Side-chain requirements for a minibinder against a bacterial DUF433 protein

An exposed strand edge offers backbone hydrogen bonds to almost any sequence that can lie beside it, so recognition of a particular edge must also involve the surrounding side chains. In the bacterial DUF433 domain-containing protein considered here, these include aliphatic groups interspersed with arginines, with loops and charged helical surfaces nearby. The chemical problem is to cover this mixed surface while compensating the polar groups that lose their water. Every effect described below comes from a computed assessment of a predicted complex, and neither structures nor outcomes are measured.

The target sequence is: MRRTRRGARGAKGNRARDSAGKRVVKAGRPRRSEPTVSTTMRLRRSVREQLEGWARRGRRSVSDVAQELLEEALRLRQCPGVYFASEPGGRTAKVAGTGLAVWEILRDFVRDQDVERVREAFPQLSQSQLTAALTYVRRYPEEIRKEVEANEGLTPDELQQRYPGLIRVVRAG

The starting binder, of 93 residues, is: EEYLVLVEPIFDEGISLLQITIFKVEGDKVIKVSTHNIPFSEIPDPNVLTLRVNPESFSGIDEEEYRDLLEALKEDYRRNGITLNIEEVEEEQ

The two are predicted to dock like this:
């Protein structure tokens, strides 16, 4: 009774598995690890050309770009008030108008579920901005938990390695 | 006190800004103190930056540390040919 396993074979050959041996966990939104399903669709030429342009600029396959765009679009329909941005290691959800990632705002919340502590730590957030973050984490708690874990407790060297050439040291006092 | 200042240009659909994130070094770890977003439309001269800051939005530092940090930032930017203007506001954008 081995027939049910064959549908998952399409995920084999993913080169990212070899790279997963590295300590790089700074992907904002975790890379999907679930099996993929082969799907065929017809796209208008202009849509395909736009996908190809995005893929070329990012040095990625059209399939990878399409997967990312579709997943993000579906998430935006369920989670208003966020957008997705590129950070080292991947895409992450940010609260619109703030530049703050959902995981940054909710780093303690994933553990204690205390909304008032979030308000105290981020008094600059409007109620709608806070609601956007909370809506997202209720929908995607594992993603946010993993992002918090990946970014917790960084050393100065680790931070500088994550953002080479973008960090200045400033001494005050 | 030692701080790490991350300066990141962000270009995404509908977003075009310079993000400045400040971390305080405590022991062998970093703690995020603040994040500032400056739309590129508000930077007509690459040698002049204006930060709109809310003192209440800085985490993990007291008033004296906050004032020392701002002064050190102005001096650091000045040494690199950039005039850093600080505007204190009640709410950040």
């Amino acid at each position: 009774m081995r027939r049910t396993r064959r549908g998952a074979r399409g995920a084999k050959g993913n080169r990212a598995r070899d790279s997963a041996g590295k300590r790089v966990v700074k992907a904002g939104r975790p890379r999907r690890s679930e099996p993929t399903v082969s799907t065929t669709m017809r796209l208008r030429r202009s849509v395909r050309e736009q996908l190809e342009g995005w893929a070329r600029r990012g040095r990625r396959s059209v399939s990878d770009v399409a997967q990312e765009l579709l997943e993000e679009a579906l998430r935006l329909r369920q989670c208003p008030g966020v957008y997705f941005a590129s950070e080292p290691g991947g895409r992450t959800a940010k609260v619109a108008g703030t530049g703050l990632a959902v995981w940054e705002i909710l780093r303690d919340f994933v553990r204690d579920q205390d909304v008032e502590r979030v308000r105290e730590a981020f008094p600059q957030l409007s109620q709608s901005q806070l609601t956007a973050a909370l809506t997202y984490v209720r929908r995607y708690p594992e993603e946010i938990r993993k992002e918090v874990e990946a970014n917790e407790g960084l050393t100065p060297d680790e931070l500088q390695q994550r953002y080479p050439g973008l960090i200045r040291v400033v001494r005050a006092g | 006190e030692e701080y790490l200042v991350l300066v990141e240009p962000i270009f995404d659909e509908g977003i075009s800004l310079l993000q400045i994130t400040i971390f305080k070094v405590e022991g062998d770890k970093v703690i995020k103190v603040s994040t500032h977003n400056i739309p590129f439309s508000e930077i007509p001269d690459p040698n002049v930056l204006t930060l709109r800051v809310n003192p209440e939005s800085f985490s993990g530092i007291d008033e004296e540390e906050y004032r020392d940090l701002l002064e050190a930032l102005k001096e650091d930017y000045r040494r690199n040919g950039i005039t850093l203007n600080i505007e204190e506001v009640e709410e950040e954008q």

The binder's first strand pairs with the target, with Glu1, Tyr3, Val5 and Val7 making backbone hydrogen bonds to target Ala172, Val170, Arg168 and Leu166, respectively. Its third strand pairs through Val30 with target Leu154, and its helix presents Asp76 to target Arg168. Each mutant is made from, and compared with, the best design so far, called the incumbent.

The replacement K29E, in the binder's third strand, is strongly favored by the calculation. Lys29 rests against target Gly153 and hydrogen-bonds to its backbone, whereas Glu29 keeps only the packing. The binder also shifts, bringing its Leu6 against target Pro88 and forming hydrogen bonds from its Gly14 and Gln19 to target Arg57 and Ser86. The benefit may come from this repositioning, since the glutamate itself gains no partner. This mutant becomes the incumbent.

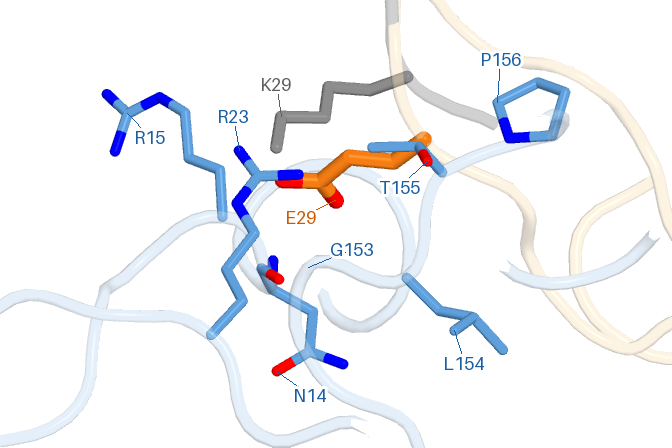
The K29E site, with the old side chain in gray, the new one in orange and target residues, including Gly153, Leu154, Thr155 and Pro156, in blue. Dashes in these pictures mark polar contacts in a single prediction; the description keeps to bonds found in a majority of the models.

E90G, in a loop near the binder's C terminus, is expected to reduce affinity. Neither residue makes lasting contact with the target, but the binder moves, losing the contacts just gained by Leu6, Gly14 and Gln19 and placing its Glu8 near the like charge of target Glu87. Local contacts do not explain the movement, and Glu90 stays.

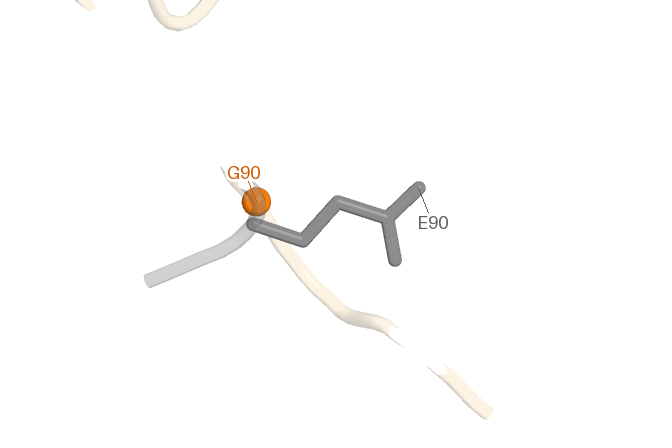
E90G, with the old binder superimposed on the new pose and no target residue near enough to draw.

The calculation favors V7A, in the first strand. Alanine keeps valine's backbone hydrogen bond to target Leu166, and the gains appear farther along: binder Phe11 settles against target Trp54 and Arg57, and binder Asp12 hydrogen-bonds to target Ser86. A smaller side chain may let the strand seat more comfortably. Ala7 is carried forward.

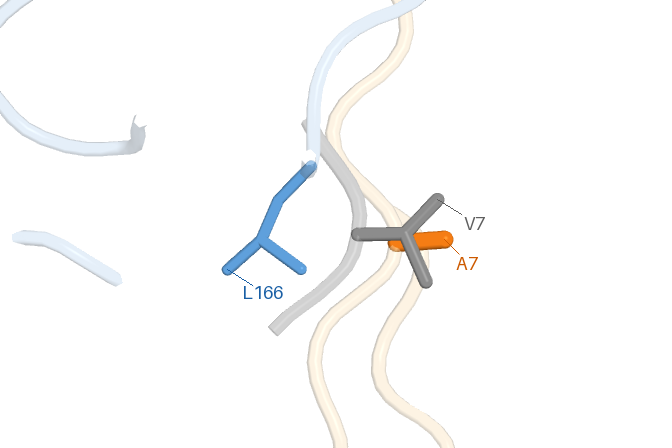
V7A beside target Leu166.

D28N leaves predicted affinity essentially unchanged. Aspartate and asparagine at this binder loop position both merely graze target Leu154, Thr155 and Pro156, so the charge appears to matter little. The incumbent stands.

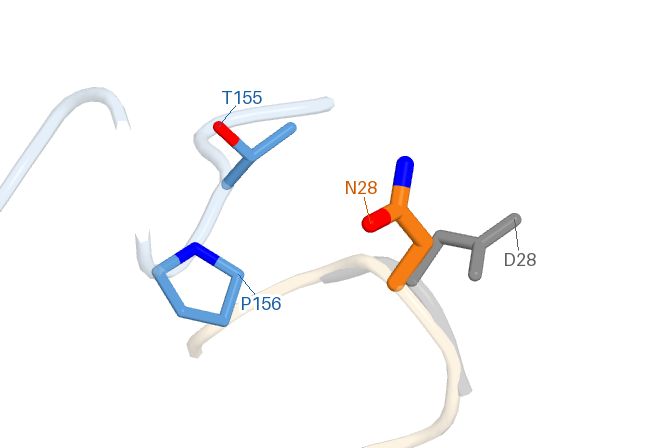
D28N near target Thr155 and Pro156.

A mutant combining V5D, D12Q, F23A and K32M is strongly disfavored by the calculation. In the incumbent, binder Val5 and Phe23 cover target Val170 and Leu159, Asp12 forms a salt bridge with target Arg91, and Lys32 pairs with target Glu87 and Glu104. The mutant cannot be placed reliably on the target, so its contacts are unknown. Removing nonpolar surface and complementary charges from all three strands could account for this, although no single replacement can be blamed. None is kept.

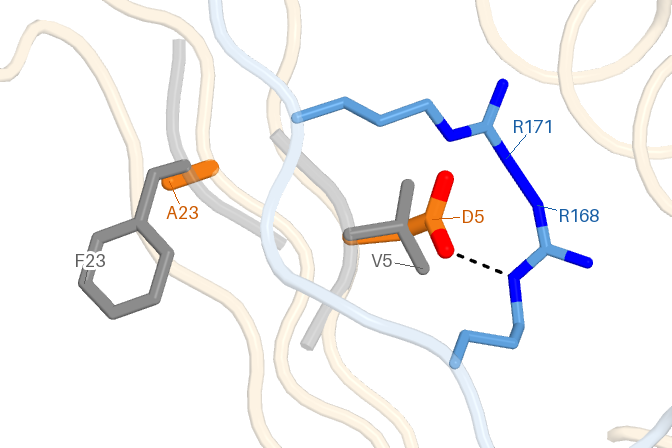
V5D and F23A with target Arg168 and Arg171, the old binder overlaid on the new pose.

With E29Y, the calculation shows no clear preference. Glu29 touches only target Gly153, while the larger tyrosine also reaches target Leu154 and Thr155. The extra contact brings no evident advantage, and the tolerance of a neutral ring suggests that the earlier gain at this position does not depend on negative charge. The incumbent keeps Glu29.

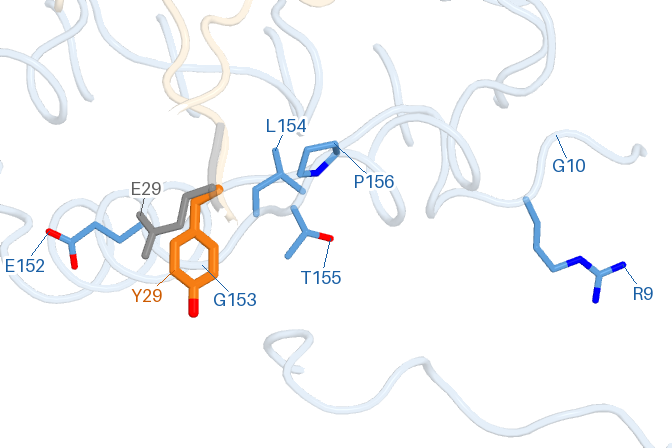
E29Y alongside the target segment from Glu152 to Pro156.

Together, E56L, S59A, D76E and Y77A are expected to reduce affinity greatly. In the binder's helix, Asp76 forms a salt bridge with target Arg168, and Tyr77 lies against and hydrogen-bonds to the same arginine. Glu76 retains only contact with target Val170, and Ala77 has no stable partner. In the binder's loop, Leu56 loses the glutamate's hold on target Gln124, and Ala59 gives up the serine's already marginal contacts. Leaving the arginine without its helical partners is a plausible cause, though the loop may contribute. The set is discarded.

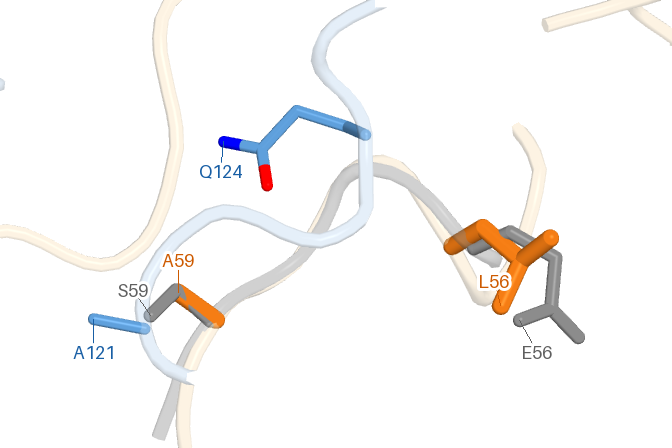
E56L and S59A near target Ala121 and Gln124, with the old binder laid over the new pose.

The combination of F11E, G14V, S59E and E63Q is heavily disfavored by the calculation. Binder Phe11 lies against target Trp54, Arg57 and Gly58, and the backbone of binder Gly14 hydrogen-bonds to that arginine. Neither Glu11 nor Val14 maintains a contact, and the binder shifts. Its residue 59 remains peripheral, now brushing target Ala121, and its residue 63 stays off the interface. An aromatic ring suits the flat faces of tryptophan and arginine, so its loss may matter, but the effect is not isolated. The incumbent is retained.

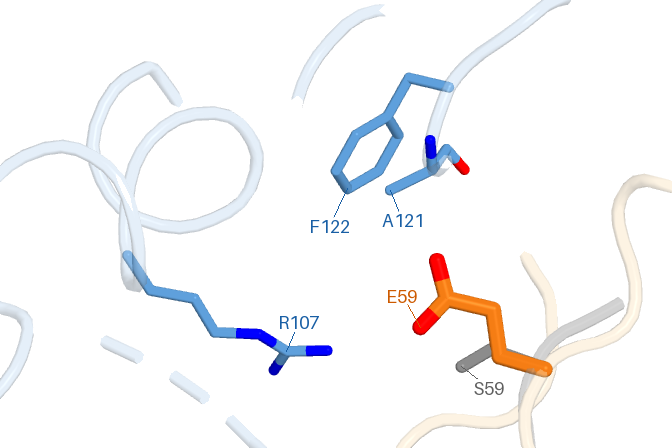
S59E with target Arg107, Ala121 and Phe122, the old binder superimposed on the new pose.

E1I has no appreciable effect on expected affinity. Both residues begin the binder's first strand with a backbone hydrogen bond to target Ala172, an interaction that asks little of the side chain. Glu1 remains.

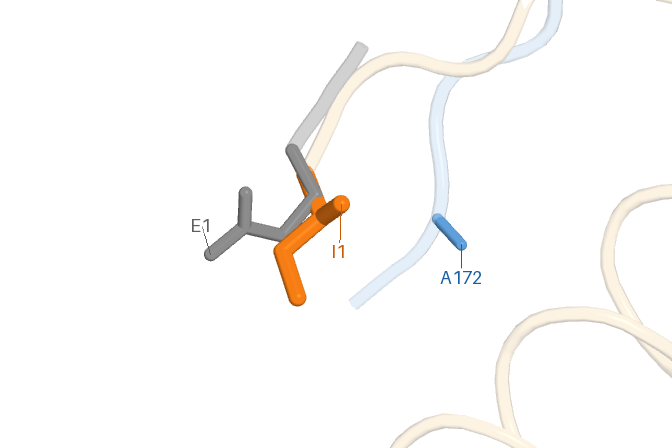
E1I next to target Ala172.

K32N, in the third strand, is disfavored by the calculation. Lysine lies against target Glu87 and Glu104 and forms salt bridges to both, whereas asparagine scarcely reaches them or target Trp103. This acidic patch probably calls for both length and positive charge, which a short, neutral amide cannot supply. Lys32 is kept.

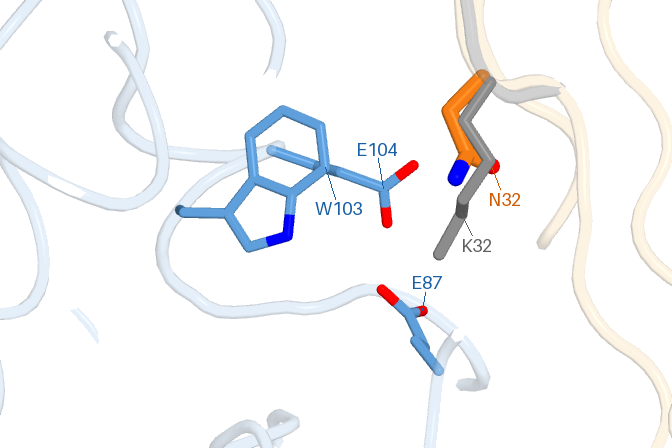
K32N among target Glu87, Trp103 and Glu104.

The mutant carrying E29K, E56L, S57H and E92V is expected to enhance affinity. Where binder Glu56 engages only target Gln124, Leu56 nestles against target Thr98, Gln124 and Leu125 and makes a backbone hydrogen bond with target Gly99. Binder His57 gives up the serine's hydrogen bond to that glycine. Binder Val92 reaches target Thr98, where the glutamate has no stable contact, and the restored Lys29 still rests on target Gly153.

Added nonpolar contact around the target's loops is a reasonable explanation, but the credit belongs to the group. Leu56 makes no such contacts in the earlier mutant containing it, and the return of Lys29 may be either harmless in this setting or outweighed by the other changes. All four replacements pass into the new incumbent.

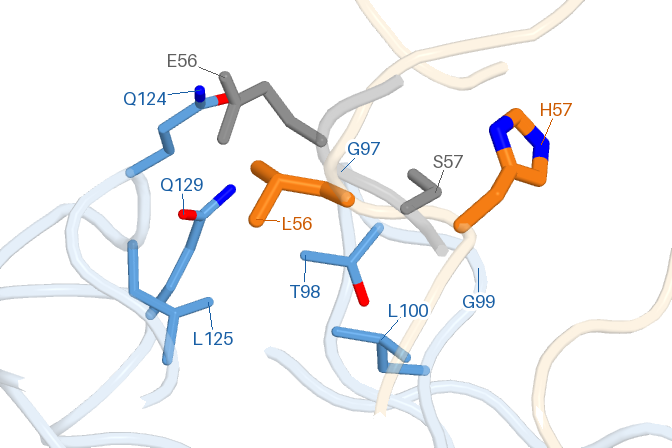
E56L and S57H with target residues including Thr98, Gly99, Leu100, Gln124 and Leu125.

Introducing E1M, D28N, D68E and V92E makes little difference to the calculation. Binder Met1 preserves the backbone bond to target Ala172, and Asn28 remains at the fringe of the interface. Binder Glu68 loosens the aspartate's contact with target Gly173, and Glu92 loses the valine's contact with target Thr98. Unless opposing effects cancel, neither contact is important, which also argues against Val92 as the main source of the preceding gain. The incumbent is unchanged.

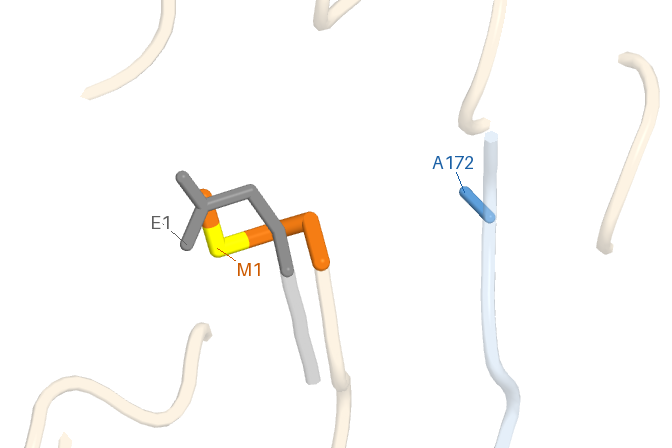
E1M beside target Ala172.

A large reduction in affinity is expected from E2L, Q19R, V30S and F58Y together. Binder Val30 fits against target Leu154, Pro156 and Leu159, while Ser30 keeps the backbone pairing but packs only against the last of these. Binder Leu2 trades a salt bridge with target Arg171 for simple packing. Binder Arg19 keeps the hydrogen bond to target Ser86 and adds contact with target Glu87 and Pro88, and either ring at binder position 58 only skims the surface. A hydroxyl in a nonpolar patch and a lost ion pair are both plausible costs, but they cannot be separated. The mutant is set aside.

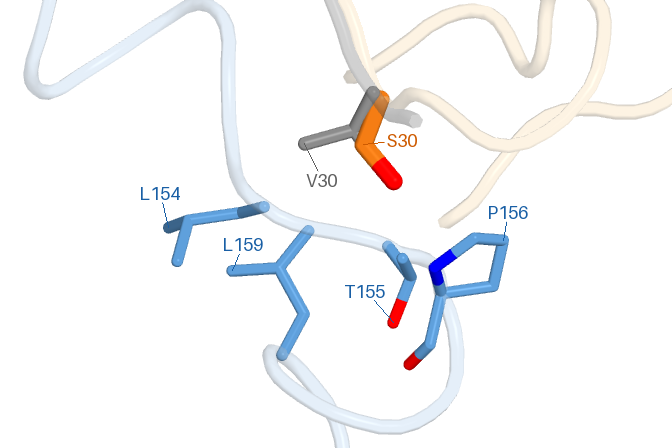
V30S against target Leu154, Thr155, Pro156 and Leu159.

The single replacement V5E is strongly disfavored by the calculation. Glutamate keeps the backbone hydrogen bond to target Arg168 and even adds a salt bridge to it, but loses valine's packing against target Val170. Farther away, binder Phe11 leaves target Trp54 and Arg57. The new ion pair apparently cannot repay the lost nonpolar contact and the cost of partly desolvating a carboxylate, a reading consistent with the earlier mutant containing V5D. Val5 stays.

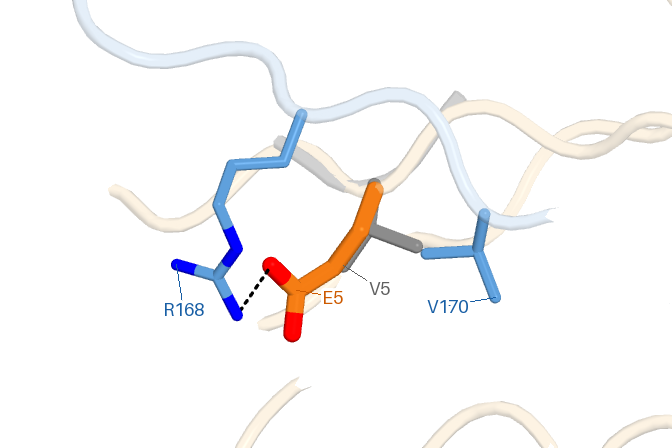
V5E with target Arg168 and Val170.

E1M, A7D, D68E and D76E in combination are expected to reduce affinity sharply. Binder Asp7 keeps the backbone bond to target Leu166 and gains a salt bridge to target Arg168, while binder Glu76 preserves the aspartate's contacts with target Arg168 and Val170. Elsewhere, binder Phe11 parts from target Trp54, and binder Asp12 and Ser16 lose hydrogen bonds to target Ser86 and Arg57. Binder Met1 and Glu68 behave as they do in the earlier neutral combination, so suspicion falls on A7D, D76E or both, perhaps because two carboxylates crowd one arginine. These replacements are not adopted.

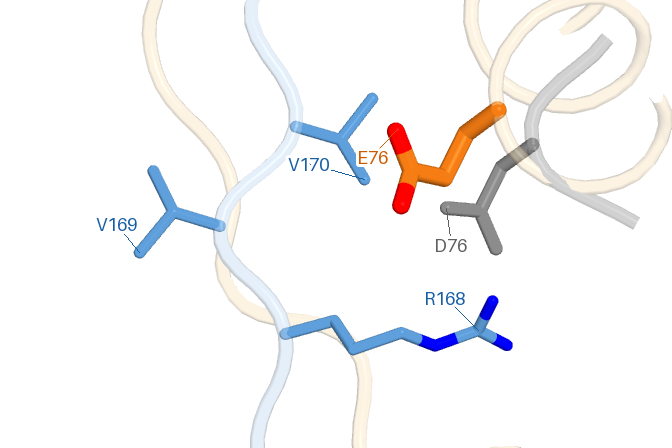
D76E near target Arg168, Val169 and Val170.

The best design overall is the incumbent formed by E29K, E56L, S57H and E92V, which the calculation strongly favors over the start. Because position 29 has returned to lysine, its net replacements are V7A, E56L, S57H and E92V. Its interface is predicted with confidence, and its sequence is: EEYLVLAEPIFDEGISLLQITIFKVEGDKVIKVSTHNIPFSEIPDPNVLTLRVNPLHFSGIDEEEYRDLLEALKEDYRRNGITLNIEEVEEVQ

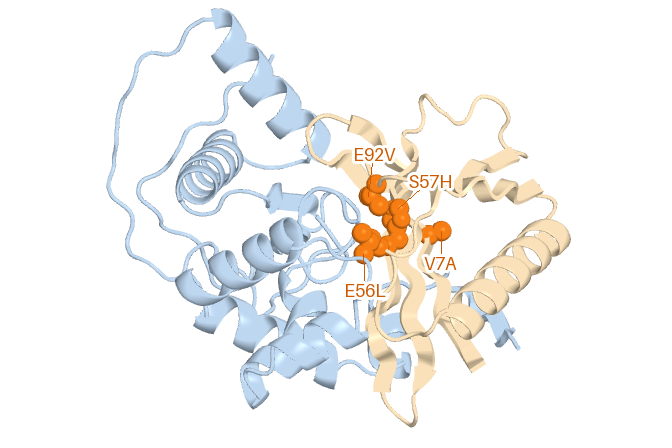
The whole final complex, with the target in pale blue, the binder in pale orange and side chains that differ from the start as orange spheres.

For this target, the predictions favor a binder whose first strand pairs with the edge from target Leu166 to Ala172 and covers it with nonpolar side chains. The clearest preferences are valine over glutamate at binder position 5 and alanine over valine at position 7, together with a long, positive side chain at position 32 between target Glu87 and Glu104. Combined replacements give more tentative support to an aromatic residue at binder position 11 against target Trp54 and Arg57, nonpolar residues at 23 and 30 around target Leu159, and Asp76 and Tyr77 as partners for target Arg168. Binder Leu56 is favored as part of a group that includes His57.

Binder positions 1 and 28 tolerate change, whereas 29 and 90 can alter the whole pose despite making little or no direct contact. The predictions argue against glycine at 90, against trimming the side chains that cover the target's nonpolar patches, and against a carboxylate at 5 and possibly at 7, even where it forms a salt bridge with the target.